The target is the gamma-butyrobetaine hydroxylase-like N-terminal domain-containing protein from Alphaproteobacteria.

Target sequence: MIPENVILSENKKEITLDYGASSSIMSAEFLRVNSPSAEVKGHSPEQKKLVSGKKDVTVKSIELVGNYAIRLIFSDDHSTGIYTWRYLQDLFRGKDKVWKEYLSELEKKGLSR

Starting minibinder, 63 residues: MKVIFRRIRGGWAVIFREPDDDEDDVYYLRYDDEGRRRPRIVYRERREPSPKARAFLRRLLGQ

Co-folded model of the target and the binder:
Amino acid sequence: MIPENVILSENKKEITLDYGASSSIMSAEFLRVNSPSAEVKGHSPEQKKLVSGKKDVTVKSIELVGNYAIRLIFSDDHSTGIYTWRYLQDLFRGKDKVWKEYLSELEKKGLSR
Amino acid sequence: MKVIFRRIRGGWAVIFREPDDDEDDVYYLRYDDEGRRRPRIVYRERREPSPKARAFLRRLLGQ
């Protein structure tokens, strides 16, 4: 489902996907640490990297990729993640679980946000 | 400044909204049929963009 609006907040720390009847809000930090780029996801689940220290990251720009995705350009210059509309929906639907697991992994490794 | 990408027929509009401004800056964008990375502006409302909007547009347009 393609959103009717993609909204970058004034402080650049939140993206809202507006589908008309529903909407989703995800933080720049959440999107950054779950970037679908090869740098973050690797080539298999076992290669997924635990990205830390992104608490203050912002989104500098948004690029449309064909009719199927957006690319996010972050304040730390990470720009290689292409977020399909489906990936964004799946990510939001699982947001609470994904975030809880992320914080747990940070704690296990002695890393911080 | 809030930045809104609004889906329209044939493309997208980018809208720059300031909390203290009565009017939005609106730019209508066209991407090539093959979905190329850089859009071009095909129409804009008649006024100069704010410095923040100009900076954002330069990044978006690859300028």

Every structure and outcome here is a computed prediction, not an experimental measurement.

## Round 1: F5L

F5L seems to enhance predicted affinity. In the binder's first strand, Phe5 rests against target Ile62 and Leu64. Leu5 keeps the backbone hydrogen bond to target Val6 and packs against that residue instead. Binder Met1 and Lys2 gain backbone hydrogen bonds to target Glu10, and binder Tyr31 leaves target Leu64 to bond with the Gly66 backbone, though binder Arg37 loses its salt bridge to target Glu63. The smaller side chain may let the binder settle more comfortably. This variant becomes the incumbent.

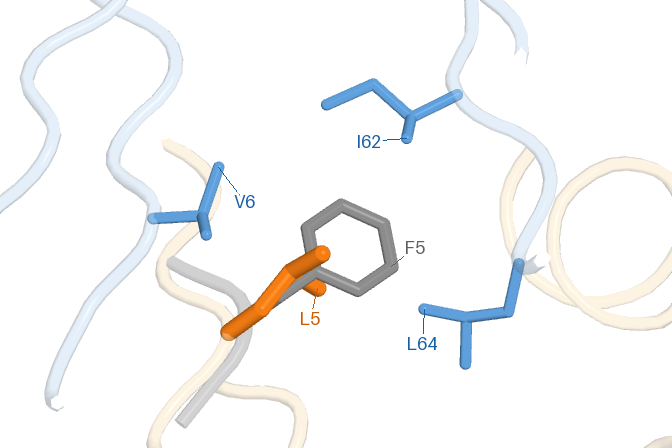
F5L beside target Val6, Ile62 and Leu64, with the old side chain gray, the new one orange and target residues blue. Only one of the repeated predictions is pictured each time, with dashes for its possible hydrogen bonds; the text counts only contacts that most of the models share.

## Round 2: G11R

The G11R variant is predicted to bind the target far worse. Neither residue makes steady target contact from this second-strand position, yet binder Tyr31 slips from target Gly66 back to Leu64, and binder Lys2 loses its bond to target Glu10. The effect looks indirect, perhaps because the fold needs glycine's small size or backbone freedom here.

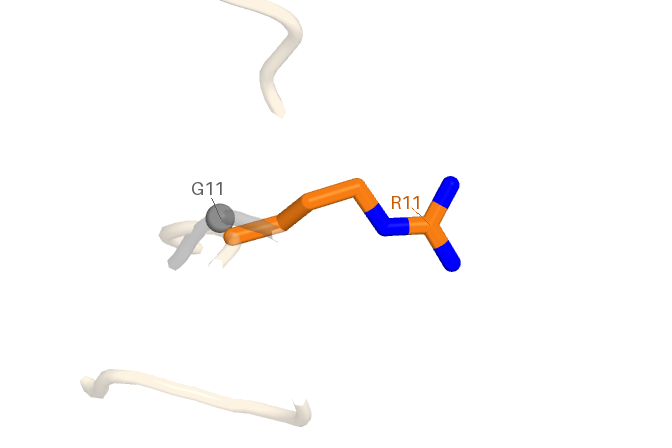
G11R, with no target residue near enough to draw.

## Round 3: L5D/W12H/L29M/F56V

Re: L5D/W12H/L29M/F56V on this binder, expect much looser binding. The variant cannot be placed reliably, so only the old contacts offer clues. Binder Leu5 touches target Val6, binder Trp12 covers target Ile2, Val6, Leu64 and Trp85, and binder Phe56 meets target Leu8, Ser61 and Ile62. Binder Leu29 only grazes target Leu64. Adding a charge and shrinking two aromatics on this largely hydrophobic face is probably costly, but no single swap can be blamed.

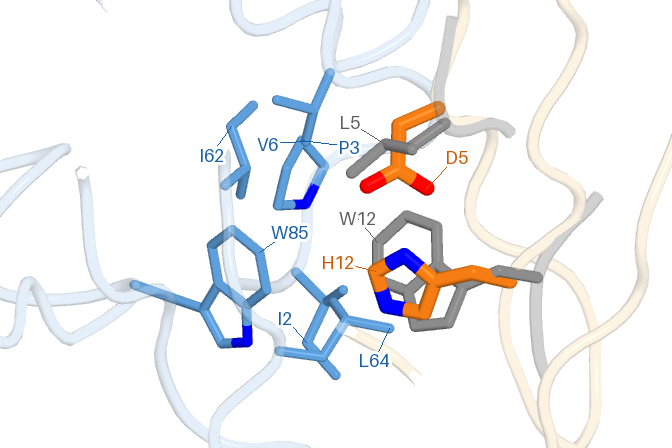
W12H and L5D laid onto the incumbent's pose, with target Ile2, Pro3, Val6, Ile62, Leu64 and Trp85.

## Round 4: K2E/Y31F/K52A/L60M

K2E/Y31F/K52A/L60M seems to diminish modelled affinity. Binder Glu2 loses the backbone bond to target Glu10, possibly through charge repulsion, and binder Phe31 lacks the hydroxyl that bonds to target Gly66. In the binder's helix, Leu60 has backbone bonds and packing with both target Ile62 and Leu64, whereas Met60 keeps the Ile62 packing and bonds to target Ser61. The salt bridge from binder Arg38 to target Glu63 also goes. Position 52 has no steady contact either way.

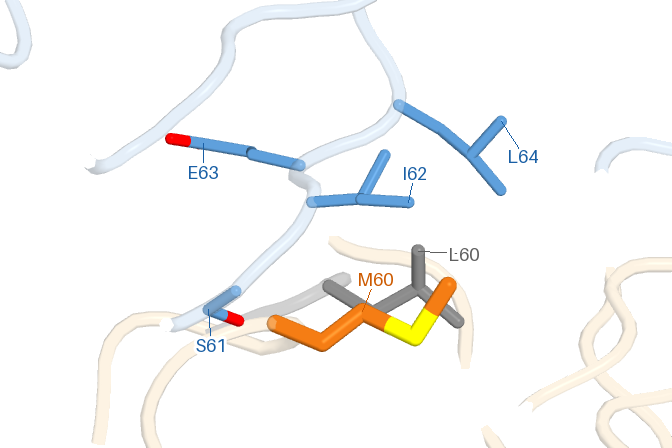
L60M with target Ser61, Ile62, Glu63 and Leu64.

## Round 5: F56T

The F56T variant binds the target far worse in the prediction. From the binder's helix, Phe56 spans target Leu8, Ser61 and Ile62, touching two target strands at once. Thr56 holds none of these contacts, and binder Met1 and Lys2 lose their bonds to target Glu10. Threonine is probably too short to fill the space, and its branched shape also suits helices poorly.

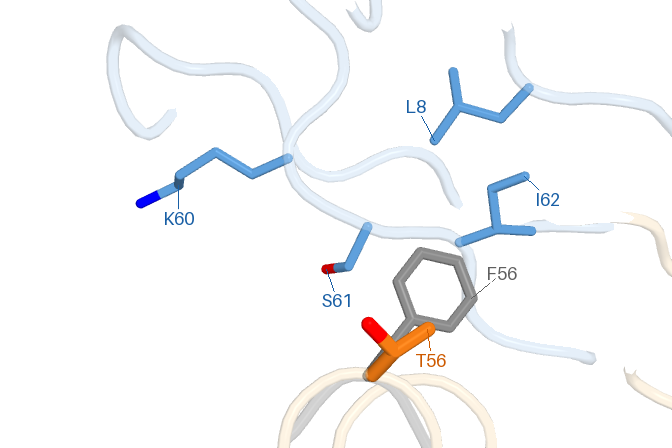
F56T with target Leu8, Lys60, Ser61 and Ile62.

## Round 6: I41L

With I41L, the binder is predicted to hold the target about as tightly as the incumbent. This fourth-strand position has no lasting target contact before or after, and exchanging similarly sized hydrophobic residues presumably disturbs little. The incumbent keeps Ile41.

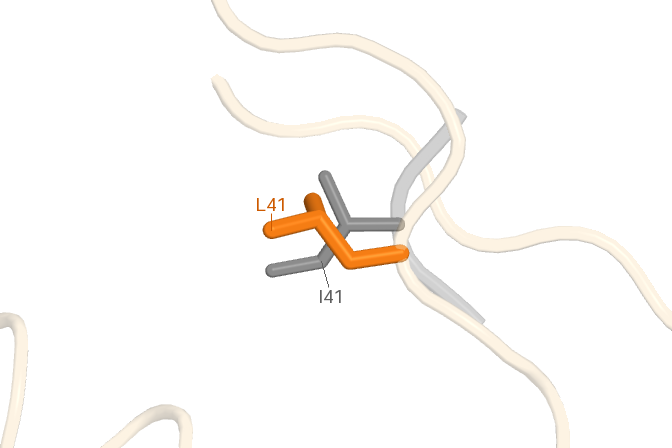
I41L, with no target residue within drawing range.

## Round 7: I4W/W12L/Y31H/R59H

I4W/W12L/Y31H/R59H seems to diminish predicted affinity sharply, and no dependable complex emerges. All four swaps hit the interface. Binder Ile4 lies against target Asn5 and Ile7, binder Trp12 covers the hydrophobic patch around target Val6, binder Tyr31 holds target Gly66 and Asn67, and binder Arg59 leans on target Ser61 and Ile73. Reshaping so many contacts together may leave too little to anchor the binder.

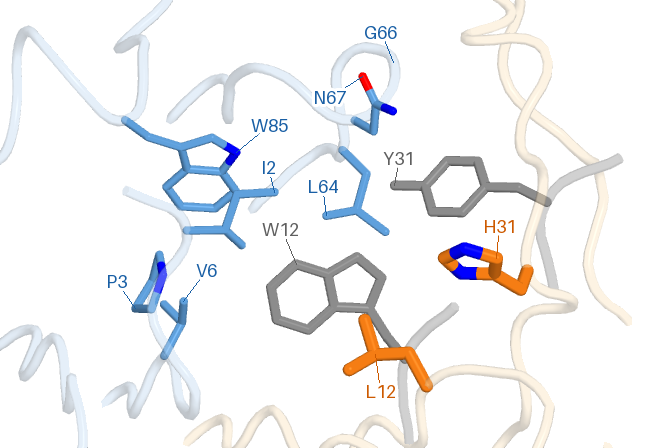
W12L and Y31H laid onto the incumbent's pose, with target Ile2, Pro3, Val6, Leu64, Gly66, Asn67 and Trp85.

## Round 8: R17K/L29H/Y31A/L60V

The R17K/L29H/Y31A/L60V variant is expected to bind far worse. Binder Ala31 gives up the tyrosine's contacts with target Gly66 and Asn67, and binder Val60 holds target Leu64 but releases Ile62. Binder Leu5 stops packing against target Val6, and binder Arg38 loses its salt bridge. Positions 17 and 29 make marginal contact at most, so the shortened side chains at 31 and 60 are likelier causes, though neither is isolated.

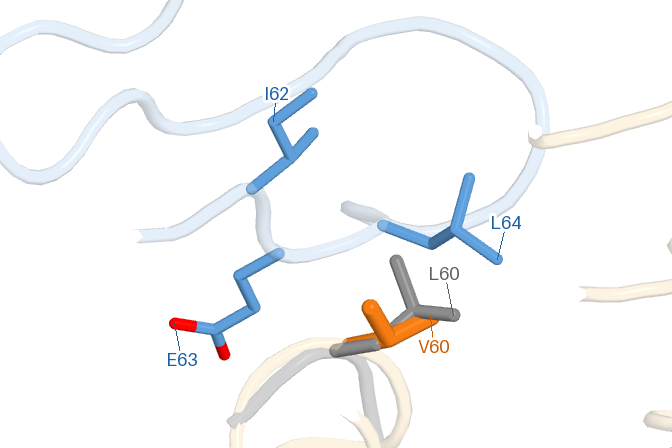
L60V with target Ile62, Glu63 and Leu64.

## Round 9: K2H

Re: K2H, the prediction is looser binding. Binder Lys2 lies along target Ile7 while its backbone bonds to target Glu10. His2 loses both interactions and rests against Glu10 instead. Lysine's flexible hydrocarbon stem may fit the isoleucine better than a compact ring does, and its charge should suit the nearby glutamate.

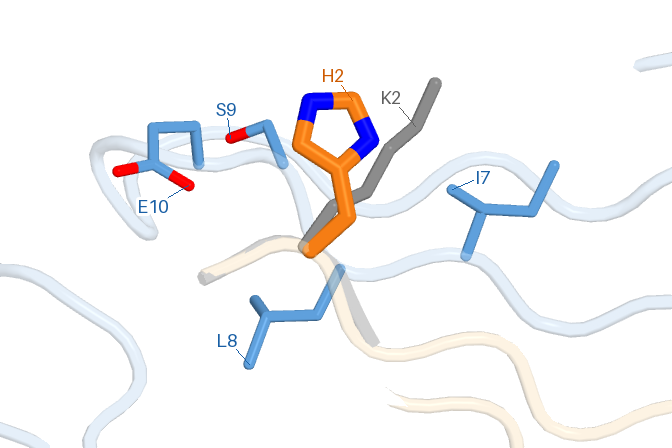
K2H with target Ile7, Leu8, Ser9 and Glu10.

## Round 10: L5F/R9P/Y31F/G35R

L5F/R9P/Y31F/G35R seems to cut computed affinity greatly. Binder Phe5 returns to target Ile62 and Leu64, reversing round 1, while binder Phe56 loses its packing and Leu60 its backbone bond with target Ile62. That suggests crowding by the ring. Binder Phe31 and Arg35 also give up the hydrogen bonds to target Gly66 and Asn67, respectively. Position 9 makes no steady contact, although proline could alter its loop.

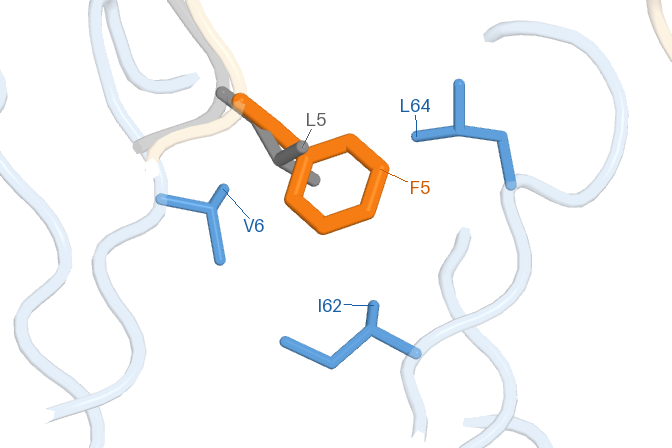
L5F with target Val6, Ile62 and Leu64.

## Round 11: W12Y/Y31L/R38K/L60H

The W12Y/Y31L/R38K/L60H variant is modelled as binding worse. Of the tryptophan's partners, binder Tyr12 keeps only target Leu64. Binder Leu31 touches target Asn67 without bonding to Gly66, and the shorter Lys38 merely brushes target Glu63, losing the salt bridge. Binder His60 packs against target Glu63 and Leu64 and bonds to the latter's backbone, but the leucine's backbone pairing is gone. The cost may be spread across several of these changes.

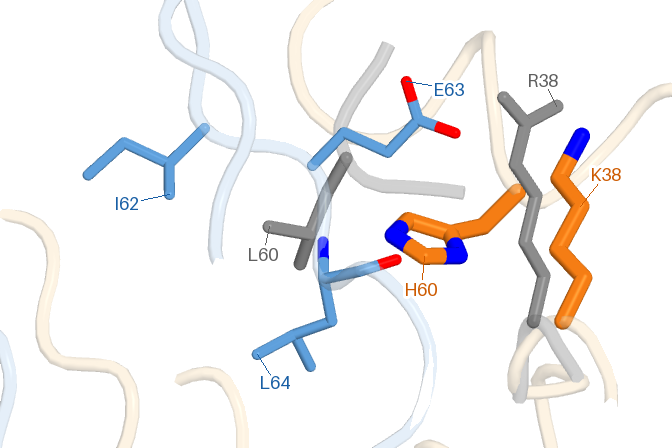
L60H and R38K with target Ile62, Glu63 and Leu64, the old binder laid onto the new pose.

## Round 12: K2R/R6V/R17M/Y31K

With K2R/R6V/R17M/Y31K, predicted binding is much looser, and the variant finds no convincing placement. Valine cannot reproduce the side-chain hydrogen bond from binder Arg6 to target Asn5, and lysine is an unlikely substitute for binder Tyr31 against target Gly66 and Asn67. K2R preserves the charge beside target Ile7, while binder Arg17 hardly reaches target Glu10. Chemistry points toward positions 6 and 31, but that is an inference.

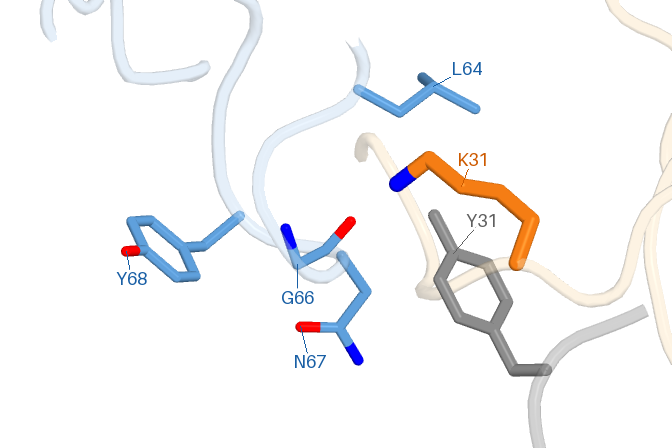
Y31K laid onto the incumbent's pose, with target Leu64, Gly66, Asn67 and Tyr68.

## Round 13: K2F/V3Y/F56H/R59Y

K2F/V3Y/F56H/R59Y seems to diminish predicted affinity severely. Binder Phe2 shifts from target Ile7 to Ser9 and Glu10, binder Tyr3 adds contacts with target Leu8 and Ile62, and binder Tyr59 retains target Ser61 and Ile73. Binder His56 trades packing against target Leu8 and Ile62 for hydrogen bonds to Lys12 and the Lys60 backbone. Meanwhile, binder Leu60 loses its backbone bond to target Ile62. The new contacts apparently cannot replace the original fit, consistent with the importance of Phe56 in round 5.

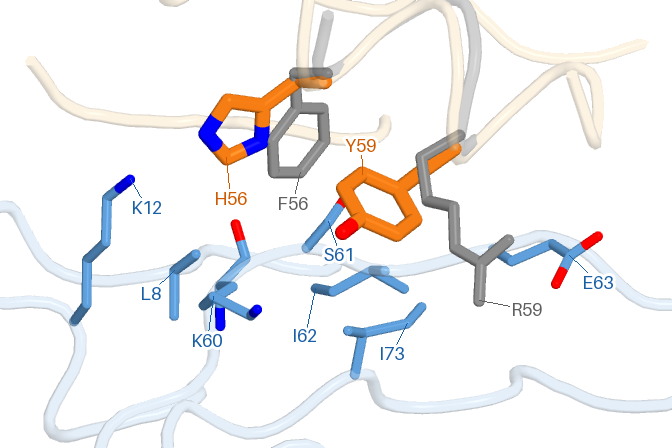
F56H and R59Y with target Leu8, Lys12, Lys60, Ser61, Ile62, Glu63 and Ile73.

## Round 14: R6E/R7P/G35N/L60F

The R6E/R7P/G35N/L60F variant is predicted to bind far worse, with no trustworthy bound arrangement. Binder Arg7 pairs its backbone with target Glu4, and proline, lacking an amide hydrogen, could disrupt that strand pairing. The other swaps put further bonds at risk: binder Arg6 to target Asn5, binder Gly35 to target Asn67, and binder Leu60 to target Ile62 and Leu64. Their effects cannot be separated.

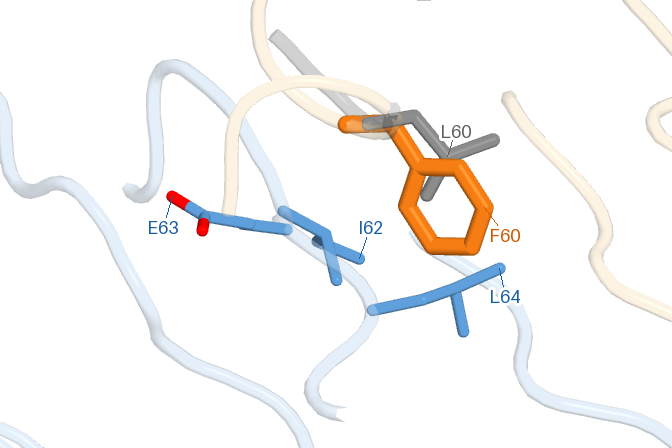
L60F laid onto the incumbent's pose, with target Ile62, Glu63 and Leu64.

## Round 15: D22P/D25L/Y28V/R37E

Re: D22P/D25L/Y28V/R37E on this binder, expect tighter binding. Loop position 22 and third-strand positions 25 and 28 make no steady target contact before or after. Neither does Arg37, in another binder loop, and Glu37 only skims target Gly66. The contacts do not explain the gain, which might come from the binder's own fold. All four swaps join Leu5 in the new incumbent.

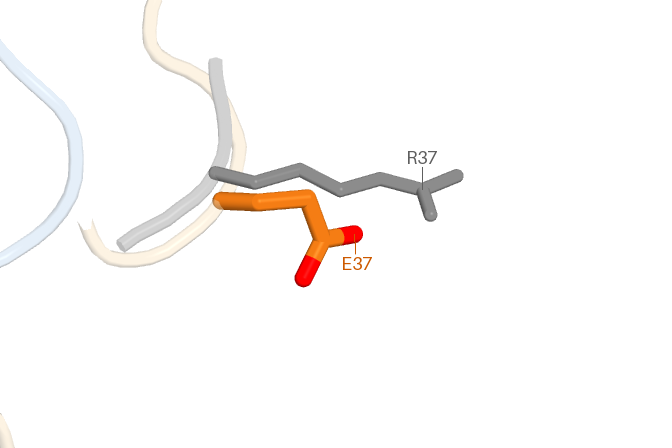
R37E, with no target residue close enough to show.

## Round 16: Y31R

Y31R seems to reduce modelled affinity sharply. Binder Arg31 still touches target Gly66 but loses the hydrogen bond to its backbone and the packing against Asn67. Binder Leu60 also loses its backbone bond to target Leu64. Arginine can donate hydrogen bonds too, so this single swap suggests that geometry matters: tyrosine's rigid ring both covers the target loop and positions the hydroxyl.

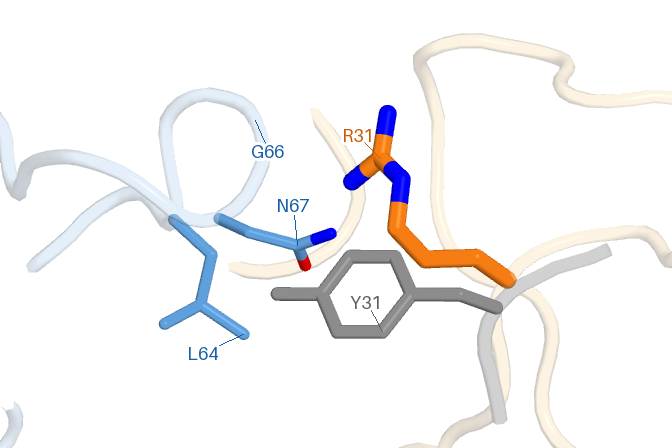
Y31R with target Leu64, Gly66 and Asn67.

## Round 17: K2E/V28P/Y31F/K52S

The K2E/V28P/Y31F/K52S variant is computed to bind worse. As in round 4, binder Glu2 keeps target Ile7 but loses the bond to Glu10, and binder Phe31 leaves target Gly66 and Asn67 for Leu64. The repetition casts suspicion on that pair without separating them. Positions 28 and 52 stay off the interface, though proline could distort the binder's third strand.

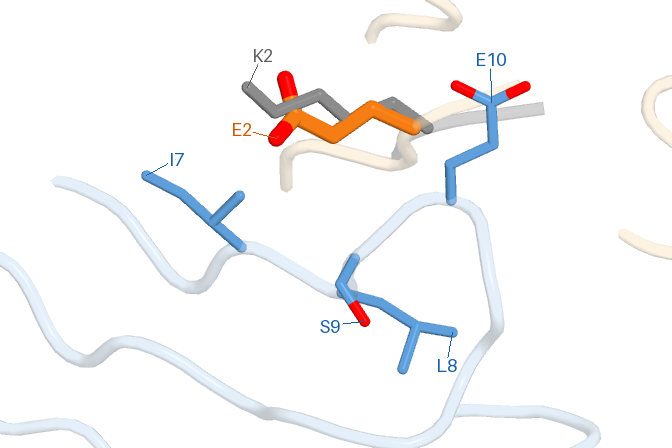
K2E with target Ile7, Leu8, Ser9 and Glu10.

## Round 18: W12Y

With W12Y, predicted binding is about the same as the incumbent's. Binder Tyr12 retains target Leu64 while giving up Ile2, Val6 and Trp85. Those extra contacts apparently add little when another aromatic ring is present, which suggests that the loss in round 11 involves its other swaps. Trp12 stays.

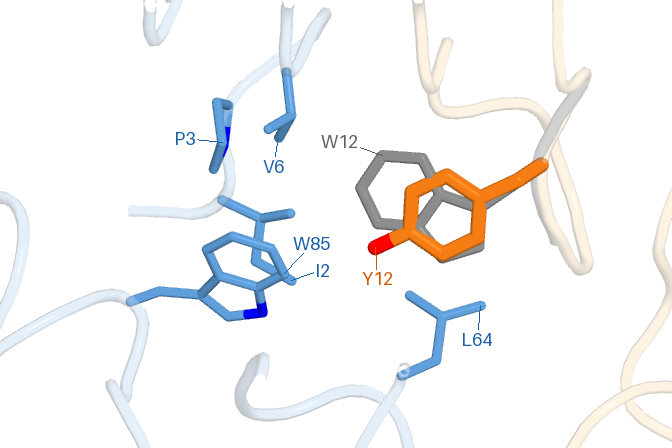
W12Y with target Ile2, Pro3, Val6, Leu64 and Trp85.

## What the predictions favor

The best design is the incumbent from round 15, carrying F5L/D22P/D25L/Y28V/R37E. It is predicted to bind far better than the start, with a confidently modelled interface.

Final sequence: MKVILRRIRGGWAVIFREPDDPEDLVYVLRYDDEGRERPRIVYRERREPSPKARAFLRRLLGQ

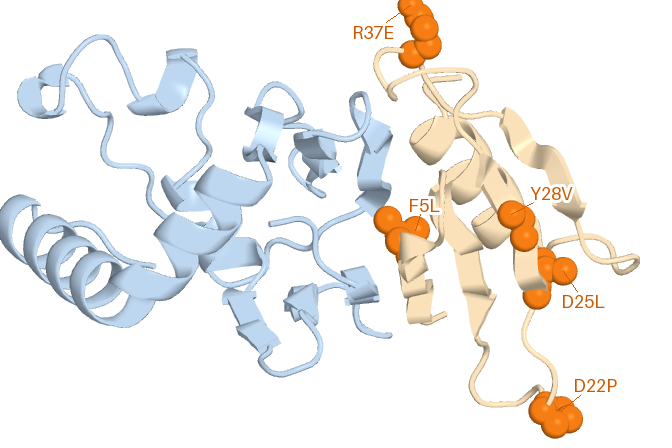
The final complex, with the target pale blue, the binder pale orange and side chains that differ from the start as orange spheres.

The predictions favor a binder whose first strand pairs with the target's, joining binder positions 3, 5 and 7 to target Leu8, Val6 and Glu4 through the backbone. Along that strand, leucine is preferred to phenylalanine at 5, and lysine to histidine at 2. Binder position 12 accepts tryptophan or tyrosine against target Leu64.

The clearest side-chain preferences at the interface are a large hydrophobic ring at binder 56, against target Leu8 and Ile62, and tyrosine at binder 31, against target Gly66 and Asn67. Binder Leu60 beside target Ile62 and Leu64, and binder Arg38 opposite target Glu63, also look worth keeping, although that evidence comes from combined swaps.

The predictions argue against replacing binder Phe56 with a small polar residue, or Tyr31 or Gly11 with arginine. More tentatively, they disfavor removing the hydroxyl at 31, placing acids at 2 or 5, and putting proline in the pairing strand. Positions away from the target deserve care too, since swaps there can move predicted binding in either direction.